How does an antibody grip a surface that mixes acidic side chains with exposed hydrophobic ones? Burying a carboxylate is costly without a polar partner, while nonpolar groups need a close fit. An acyl carrier protein from Actinomycetes poses both problems at one site. The structures and binding changes described here are a computational model's predictions, not measurements.

Target sequence: MEAQVRTILREHSGLGNAVRAIGIHDSLWLMGMTSAASVEVMLALESTFGFEFPDSELRHATFASIFSIVRSVRDLTGSVAR

Starting antibody Fv: VH: EVQLQQSGPVLVKPGASVKISCKASGYDIILARHHWVRQSNGKSLEWIGRIFPLAGTISYKHNFKDKASLTVDKSSSTAYMELHSLTSEDSAVYYCARLRENYWGQGTTLTVSS VL: QAVVTQESALTTSPGETVTLTCRSSTGDAAALHFLNWVQEKPDHLFTGLIAGATNRMPGVPARFSGSLIGDKAALTITGAQTEDEAIYFCALLQNPSYVFGGGTKLTVL

This is the structural model for those sequences.
């Protein structure tokens, strides 16, 4: 899952290849991901993993890091590694 | 509490257009996906389309893309579906819904009668 | 495009436990995690019961529960009541759309 999330971020976050060097807990917002880019990331996550974010998950904290994205996607898709 | 309040029943002639409203309360309409569904003859449910204002996207089932037009008005917190070129086959109960969250409007009965 | 299959009708009695099932034609068990259950009562009144396969909606009686059993989603009514006589639909996410089952008519005698 992390590798797919990194691919989505590389393609949609506006951060490009810098994603390669981003630690799992590093702030994507401080790295320069915009609100508009985060919507593109959200849509790509939904398409890739076959789910929809509820509106309660459409908040700054959800997209703050690779870790928070992976946790949210795992929780919403019912992945076993919970 | 989440509520979706739809406009009242409509009787129109073939060829007319109608605009059905869905007033949102208890949530931010910009963050929500509003789906539209119809139930014909009291049996089958048919998905029509979805509008998602945050992403700026609208999706339609293929057979509805020339029949339905979806909009949202943030200032009134209201979602709309306009139906065009109505025929008797469009007579149904129409629902707005937040399907992921499983909240449903009360339905709007549309009767298209010659 | 998935086809969602439900029992057409079931009959139960007050106090009995009844289970309704929902299956997707794709057989994709992971997709069932997004399946919803909806109750239709007379005159076309729809009430969401279960979201995301297992999550009971606010205000829904505790006798309703959702689960996943093998390749099926299940709605279980533990101690059915006469007011539970209704049509029950399942709705499956097929982003951006939803696919509905044909509905199960539950009779409580």
């Amino acid at each position: 899952m992390e590798a797919q999330v990194r691919t989505i971020l590389r393609e949609h976050s506006g951060l490009g290849n810098a994603v390669r060097a981003i630690g799992i807990h590093d702030s994507l917002w401080l790295m320069g991901m915009t609100s508009a880019a985060s919507v593109e990331v959200m849509l790509a996550l939904e398409s890739t993993f076959g789910f929809e974010f509820p509106d309660s998950e459409l908040r700054h904290a959800t997209f703050a890091s690779i870790f928070s994205i992976v946790r949210s996607v795992r929780d919403l898709t019912g992945s076993v590694a919970r | 509490e989440v509520q979706l309040q739809q406009s009242g029943p409509v009787l129109v002639k073939p060829g007319a257009s109608v605009k059905i409203s869905c007033k949102a309360s208890g949530y931010d309409i910009i963050l929500a996906r509003h789906h539209w569904v119809r139930q014909s003859n009291g049996k089958s449910l048919e998905w029509i389309g979805r509008i998602f204002p945050l992403a700026g996207t609208i999706s339609y089932k293929h057979n509805f893309k020339d029949k339905a037009s979806l909009t949202v008005d943030k200032s009134s917190s209201t979602a709309y579906m306009e139906l065009h070129s109505l025929t008797s086959e469009d007579s149904a109960v129409y629902y707005c819904a937040r399907l992921r969250e499983n909240y449903w409007g009360q339905g709007t009965t549309l009767t298209v009668s010659s | 495009q998935a086809v969602v299959t439900q029992e057409s009708a079931l009959t139960t009695s007050p106090g009995e436990t009844v289970t309704l099932t929902c299956r997707s034609s794709t057989g994709d068990a992971a997709a069932l995690h997004f399946l919803n259950w909806v109750q239709e009562k007379p005159d076309h009144l729809f009430t969401g019961l279960i979201a995301g396969a297992t999550n009971r909606m606010p205000g829904v009686p505790a006798r309703f529960s959702g689960s996943l059993i093998g390749d099926k989603a299940a709605l279980t009514i533990t101690g059915a009541q006469t007011e539970d006589e209704a049509i029950y639909f399942c709705a499956l996410l097929q982003n951006p759309s939803y696919v509905f089952g044909g509905g199960t008519k539950l009779t409580v005698l």

Antibody residues are labelled HC (heavy chain) or LC (light chain) and numbered sequentially along each chain; unlabelled residues belong to the target. Initially, HC arginines pair with Glu46, Glu52 and Asp55, CDR-H2 rests against Val39, Met42, Leu43 and Leu58, and the LC meets Phe51, Glu52 and Thr77. Each variant is built on, and compared with, the best design so far.

## HC 31 and 33

In CDR-H1, HC leucine 31 goes to arginine and HC arginine 33 to asparagine. Computed binding goes down. HC Leu31 only grazes the target, but HC Arg33 pairs with Glu46, lies against Glu52 and hydrogen-bonds to the Phe53 backbone. The variant has no reliable pose; short, neutral asparagine probably cannot fill those roles.

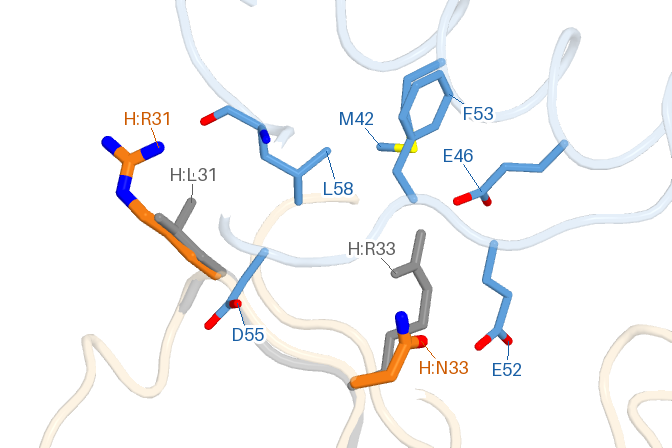
HC Arg31 and HC Asn33 on the earlier pose near Glu46, Glu52 and Asp55, with old side chains gray, new ones orange and the target blue. Only one of the repeated predictions is pictured each time, with dashes for its possible hydrogen bonds; the text goes by what most predictions agree on, which may be fewer bonds.

## HC 52, LC 34 and 96

Changing HC phenylalanine 52 to tryptophan, LC phenylalanine 34 to leucine and LC proline 96 to phenylalanine is expected to hurt. Originally HC Phe52 covers Met42 and Leu58, LC Phe34 meets Phe51 and Thr77, and LC Pro96 brushes Glu52. The larger rings may crowd the interface, but the new placement is too uncertain to tell.

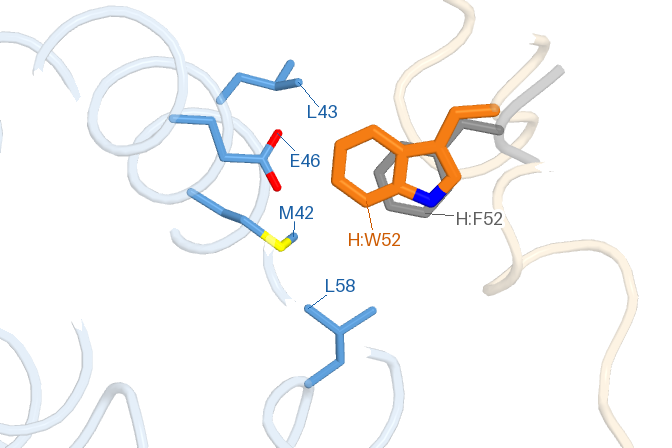
HC phenylalanine 52 to tryptophan, with Met42, Leu43 and Leu58.

## HC 50, LC 93

With HC arginine 50 to phenylalanine and LC leucine 93 to valine, computed binding goes down sharply. No dependable pose emerges. Phenylalanine cannot reproduce the CDR-H2 salt bridge to Glu52, and valine may be too short for leucine's CDR-L3 contact with Phe51 and Glu52.

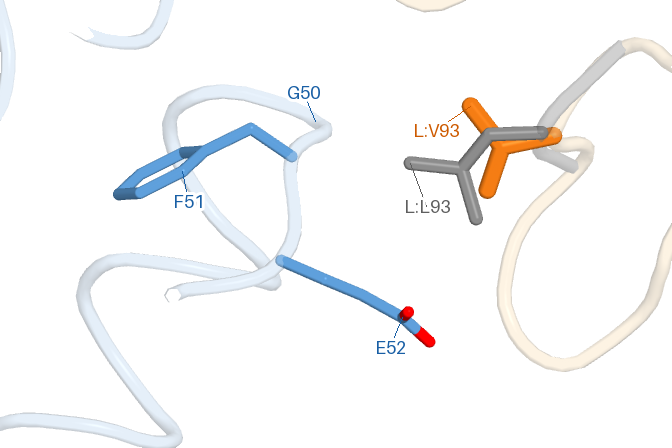
LC leucine 93 to valine on the earlier pose, beside Phe51 and Glu52.

## HC 33 and 55

The variant with HC arginine 33 to lysine and HC alanine 55 to tryptophan underperforms in silico. Its contacts are unresolved. Lysine keeps the charge but lacks the flat guanidinium that can serve several partners, and tryptophan may not fit where alanine meets Leu43.

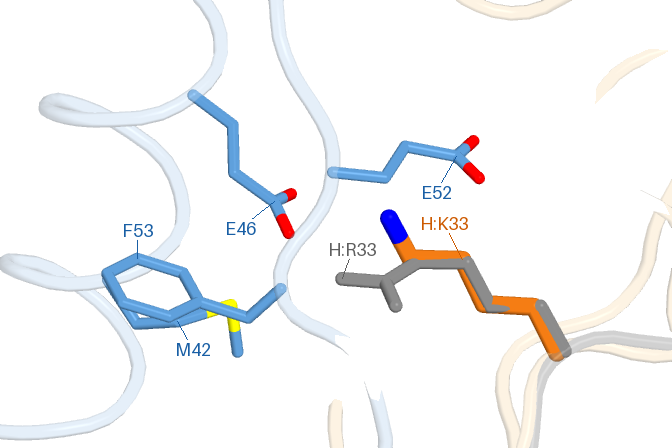
HC arginine 33 to lysine on the earlier pose, near Glu46, Glu52 and Phe53.

## LC 34 and 35

CDR-L1 takes LC phenylalanine 34 to valine and LC leucine 35 to isoleucine. Computed binding goes up substantially, and both are kept. LC Val34 retains Phe51 but releases Thr77, which LC His33 now touches and engages through a backbone hydrogen bond. HC Arg100 also gains contact with Pro54. Removing the ring may let the loop settle closer, though LC 35, without steady target contact before or after, could contribute indirectly.

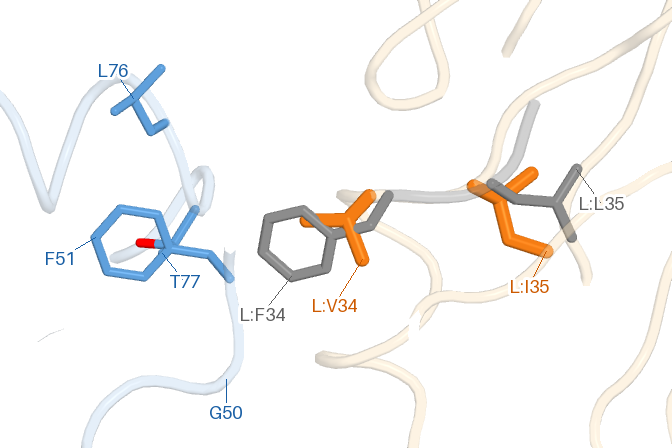
LC Val34 and LC Ile35 beside the residues they replace, with Phe51 and Thr77.

## HC 35, LC 33

Together, HC histidine 35 to lysine and LC histidine 33 to threonine are predicted to be harmless but no gain, and neither is kept. Lysine turns a glancing contact with Glu52 into a salt bridge, while HC Arg50 and LC Tyr98 lose their bonds to that residue, suggesting an exchange of partners. Threonine preserves the Thr77 backbone hydrogen bond without histidine's packing.

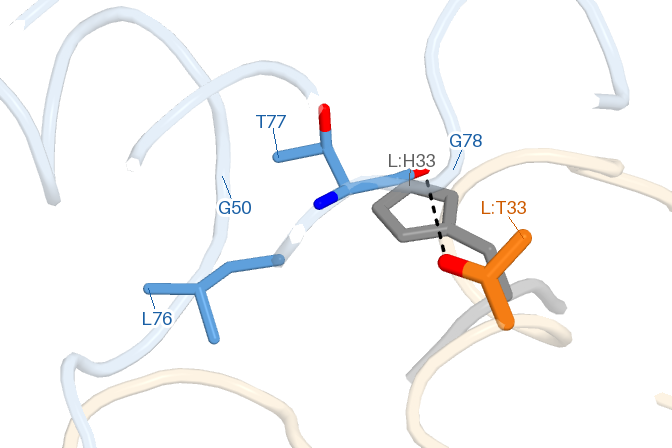
LC histidine 33 to threonine, near Gly50, Leu76 and Thr77.

## HC 31 and 33 again

Mutating HC leucine 31 to isoleucine and HC arginine 33 to proline is predicted to be very harmful. The model finds no convincing arrangement. HC Arg33 now bridges both Glu46 and Glu52, so its loss is the likelier cause: proline has no charge, donates no hydrogen bond and constrains the loop.

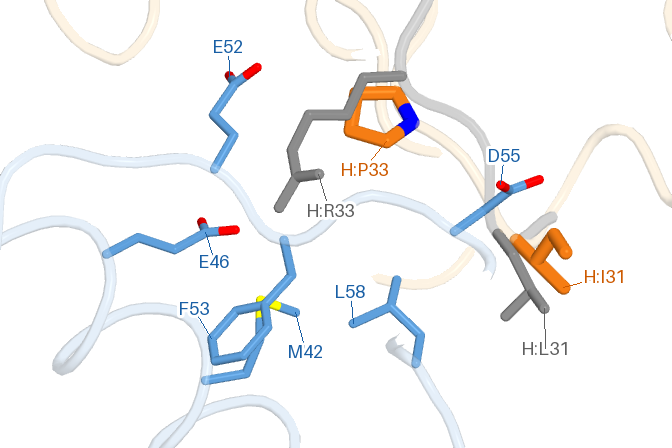
HC Ile31 and HC Pro33 on the earlier pose, with Glu46, Glu52 and Asp55.

## HC 54 and 101

HC leucine 54 to methionine, combined with HC glutamate 101 to valine, underperforms in silico. The antibody sits differently: HC 54 leaves Val39 for Pro54 and Leu76, while HC 101 gives up Pro54 and a hydrogen bond to the Asp55 backbone, only skimming Leu43 and Glu46. Removing the like charge near Asp55 apparently does not make up for the rearrangement.

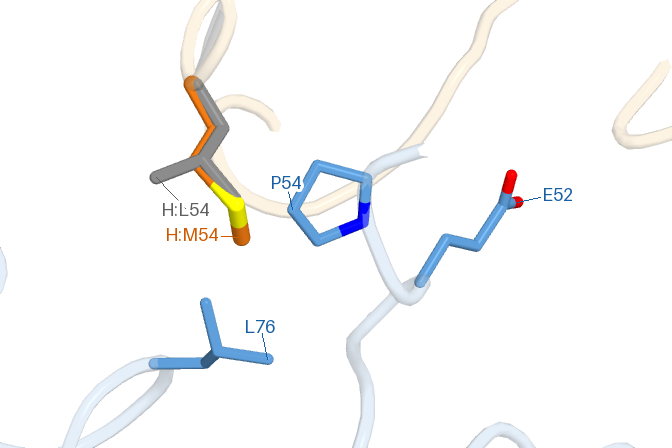
HC leucine 54 to methionine near Pro54 and Leu76, with the old binder laid onto the new pose.

## LC 93 and 98

In CDR-L3, LC leucine 93 becomes tyrosine and LC tyrosine 98 becomes lysine. Computed binding goes down steeply. Although the pose is uncertain, the new ring may disturb leucine's fit against Phe51 and Glu52. Lysine complements Glu52 in charge, yet may lack the geometry to replace LC Tyr98's hydrogen bond.

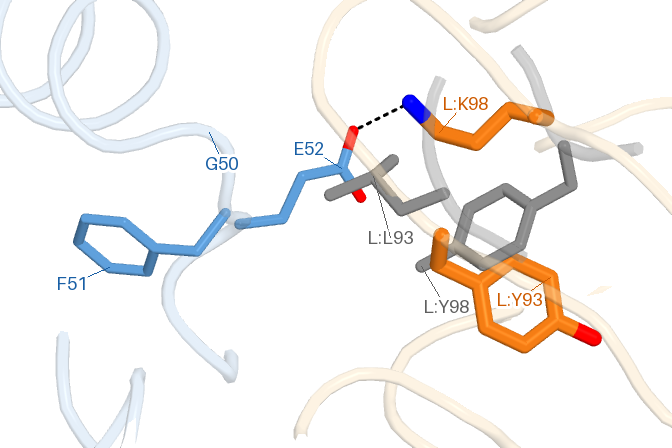
LC Tyr93 and LC Lys98 with the side chains they replace, near Phe51 and Glu52.

## HC 32, LC 31 and 32

The combination of HC alanine 32 to serine, LC alanine 31 to threonine and LC leucine 32 to phenylalanine outperforms in silico and is carried forward. None of these positions previously holds the target steadily. Serine's hydroxyl now hydrogen-bonds to Asp55. The LC pair still makes no steady contact, but neighbouring LC His33 gains Gly50 and a hydrogen bond to the Phe49 backbone, perhaps through loop reshaping. Either effect could explain the gain.

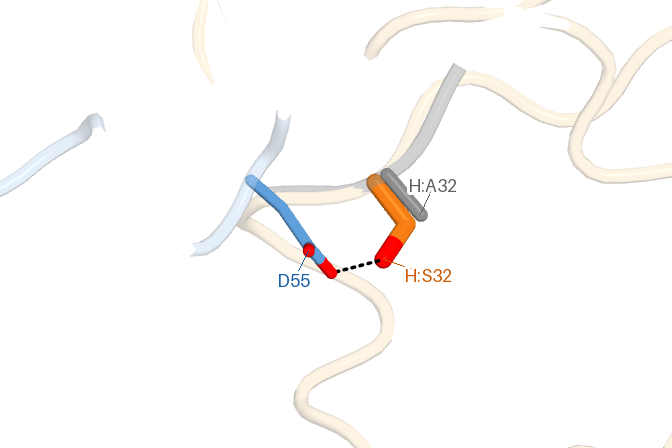
HC alanine 32 to serine, beside Asp55.

## LC 29 and 95

Changing LC alanine 29 to valine and LC asparagine 95 to leucine is expected to help, and both stay. LC 29 has no steady target contact in either form. LC Asn95 by now only brushes Glu46, Phe51 and Glu52, whereas leucine rests on Gly50 and Glu52. A nonpolar group plausibly suits the exposed glycine and glutamate's aliphatic stem.

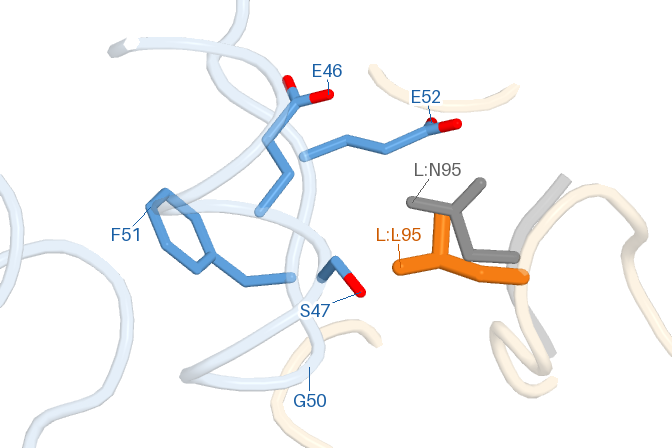
LC asparagine 95 to leucine, with Gly50, Phe51 and Glu52.

## HC 54, LC 93

HC leucine 54 to lysine with LC leucine 93 to asparagine is predicted to be strongly harmful. The variant cannot be placed with confidence. These leucines cover Val39 and Phe51 respectively, where polar replacements would probably shed water for little return.

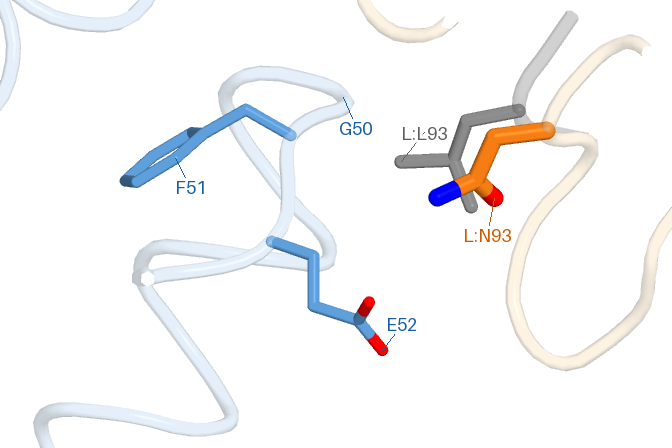
LC leucine 93 to asparagine, beside Phe51 and Glu52.

## HC 100, LC 98

After HC arginine 100 to alanine and LC tyrosine 98 to serine, computed binding goes down markedly. In CDR-H3, arginine hydrogen-bonds to the Glu52 backbone and lies along Glu52 and Pro54; tyrosine also bonds to Glu52. Both replacements are probably too short, though no trustworthy pose confirms this.

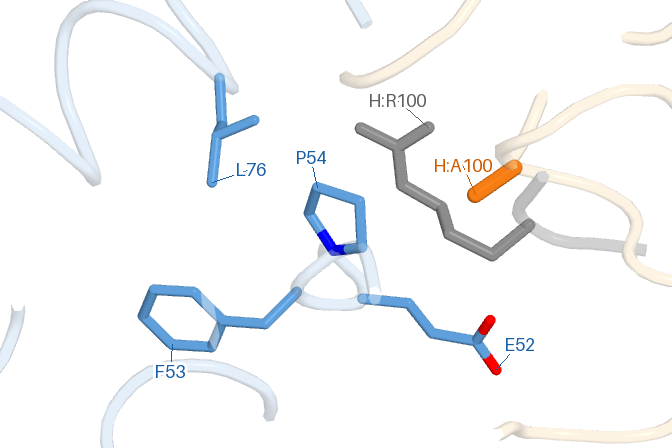
HC arginine 100 to alanine, with Glu52 and Pro54.

## HC 50 and 100, LC 93

This variant carries HC arginine 50 to aspartate, HC arginine 100 to serine and LC leucine 93 to phenylalanine. It underperforms badly in silico. Aspartate puts a like charge beside Glu52 in place of a salt bridge, and serine hardly reaches that residue. Phenylalanine adds Gly50 to leucine's contacts, but the pose shifts, separating LC His33 from Gly50 and LC Leu95 from Glu52.

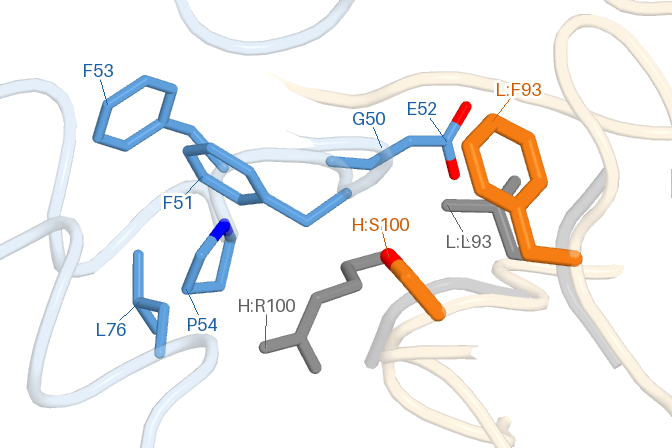
LC leucine 93 to phenylalanine and HC arginine 100 to serine, around Gly50, Phe51 and Glu52.

## HC 98 and 101, LC 93

Changing HC arginine 98 to tyrosine, HC glutamate 101 to methionine and LC leucine 93 to isoleucine is expected to hurt considerably. New contacts cannot be assigned reliably. Tyrosine cannot maintain the salt bridge to Asp55, methionine may forfeit the hydrogen bond to its backbone, and isoleucine's branching may fit Phe51 differently.

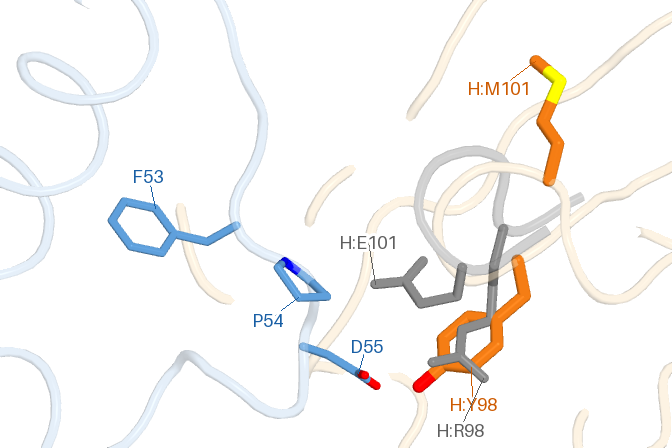
HC Tyr98 and HC Met101 on the earlier pose, near Pro54 and Asp55.

## HC 33 and 101

With HC arginine 33 to alanine and HC glutamate 101 to glutamine, computed binding goes down. The antibody adopts another pose, in which alanine's backbone hydrogen-bonds to Glu52 and glutamine bonds there too, leaving Pro54 and Asp55. These neutral bonds seem a poor trade for arginine's salt bridges to Glu46 and Glu52.

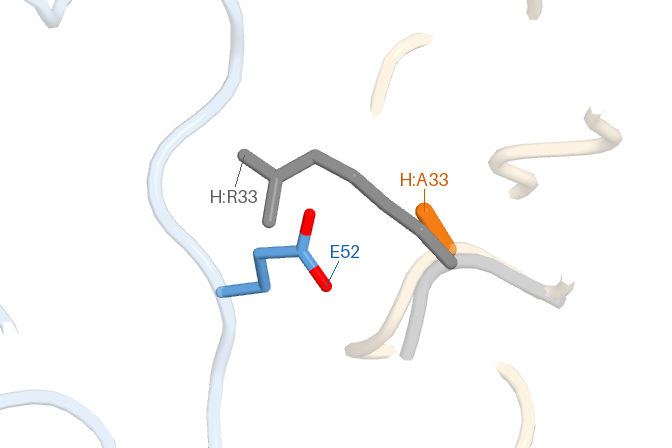
HC arginine 33 to alanine beside Glu52, with the old binder laid onto the new pose.

## What the predictions favor

The best design overall comes from the LC 29 and 95 variant. It carries HC Ser32 and LC Val29, Thr31, Phe32, Val34, Ile35 and Leu95. Its interface is confidently modelled, and it far outperforms the start in silico.

Final sequence: VH: EVQLQQSGPVLVKPGASVKISCKASGYDIILSRHHWVRQSNGKSLEWIGRIFPLAGTISYKHNFKDKASLTVDKSSSTAYMELHSLTSEDSAVYYCARLRENYWGQGTTLTVSS VL: QAVVTQESALTTSPGETVTLTCRSSTGDVATFHVINWVQEKPDHLFTGLIAGATNRMPGVPARFSGSLIGDKAALTITGAQTEDEAIYFCALLQLPSYVFGGGTKLTVL

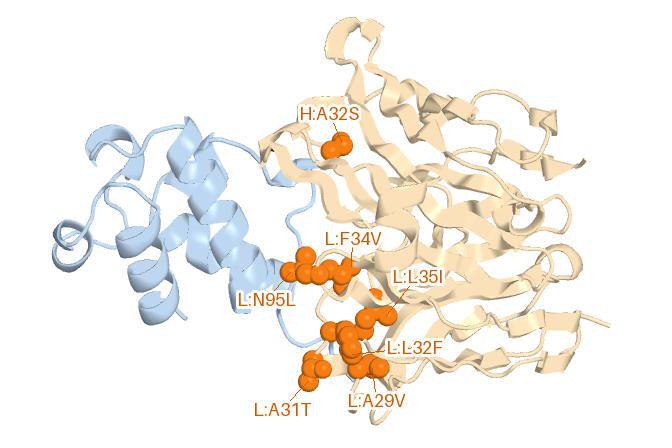
The final complex, with the target pale blue, the binder pale orange and side chains that differ from the start as orange spheres.

Every variant combines mutations, so individual preferences remain inferences. The predictions favor long, cationic partners for the acidic residues: HC Arg33 for Glu46 and Glu52, HC Arg50 and Arg100 around Glu52, and HC Arg98 for Asp55. Hydroxyls at LC Tyr98 and HC Ser32 supplement them. HC Glu101 appears worth keeping despite its charge.

Nonpolar surfaces favor fitted hydrophobic groups: HC Phe52, Leu54 and Ala55 over Met42, Leu58, Val39 and Leu43, and LC Leu93 and Leu95 along Gly50 to Glu52. A compact LC 34 accompanies LC His33's backbone bonds at the edge of the site.

The predictions argue against removing the arginines, putting an acid at HC 50, making the leucine contacts polar, or replacing LC Leu93, even with a close relative.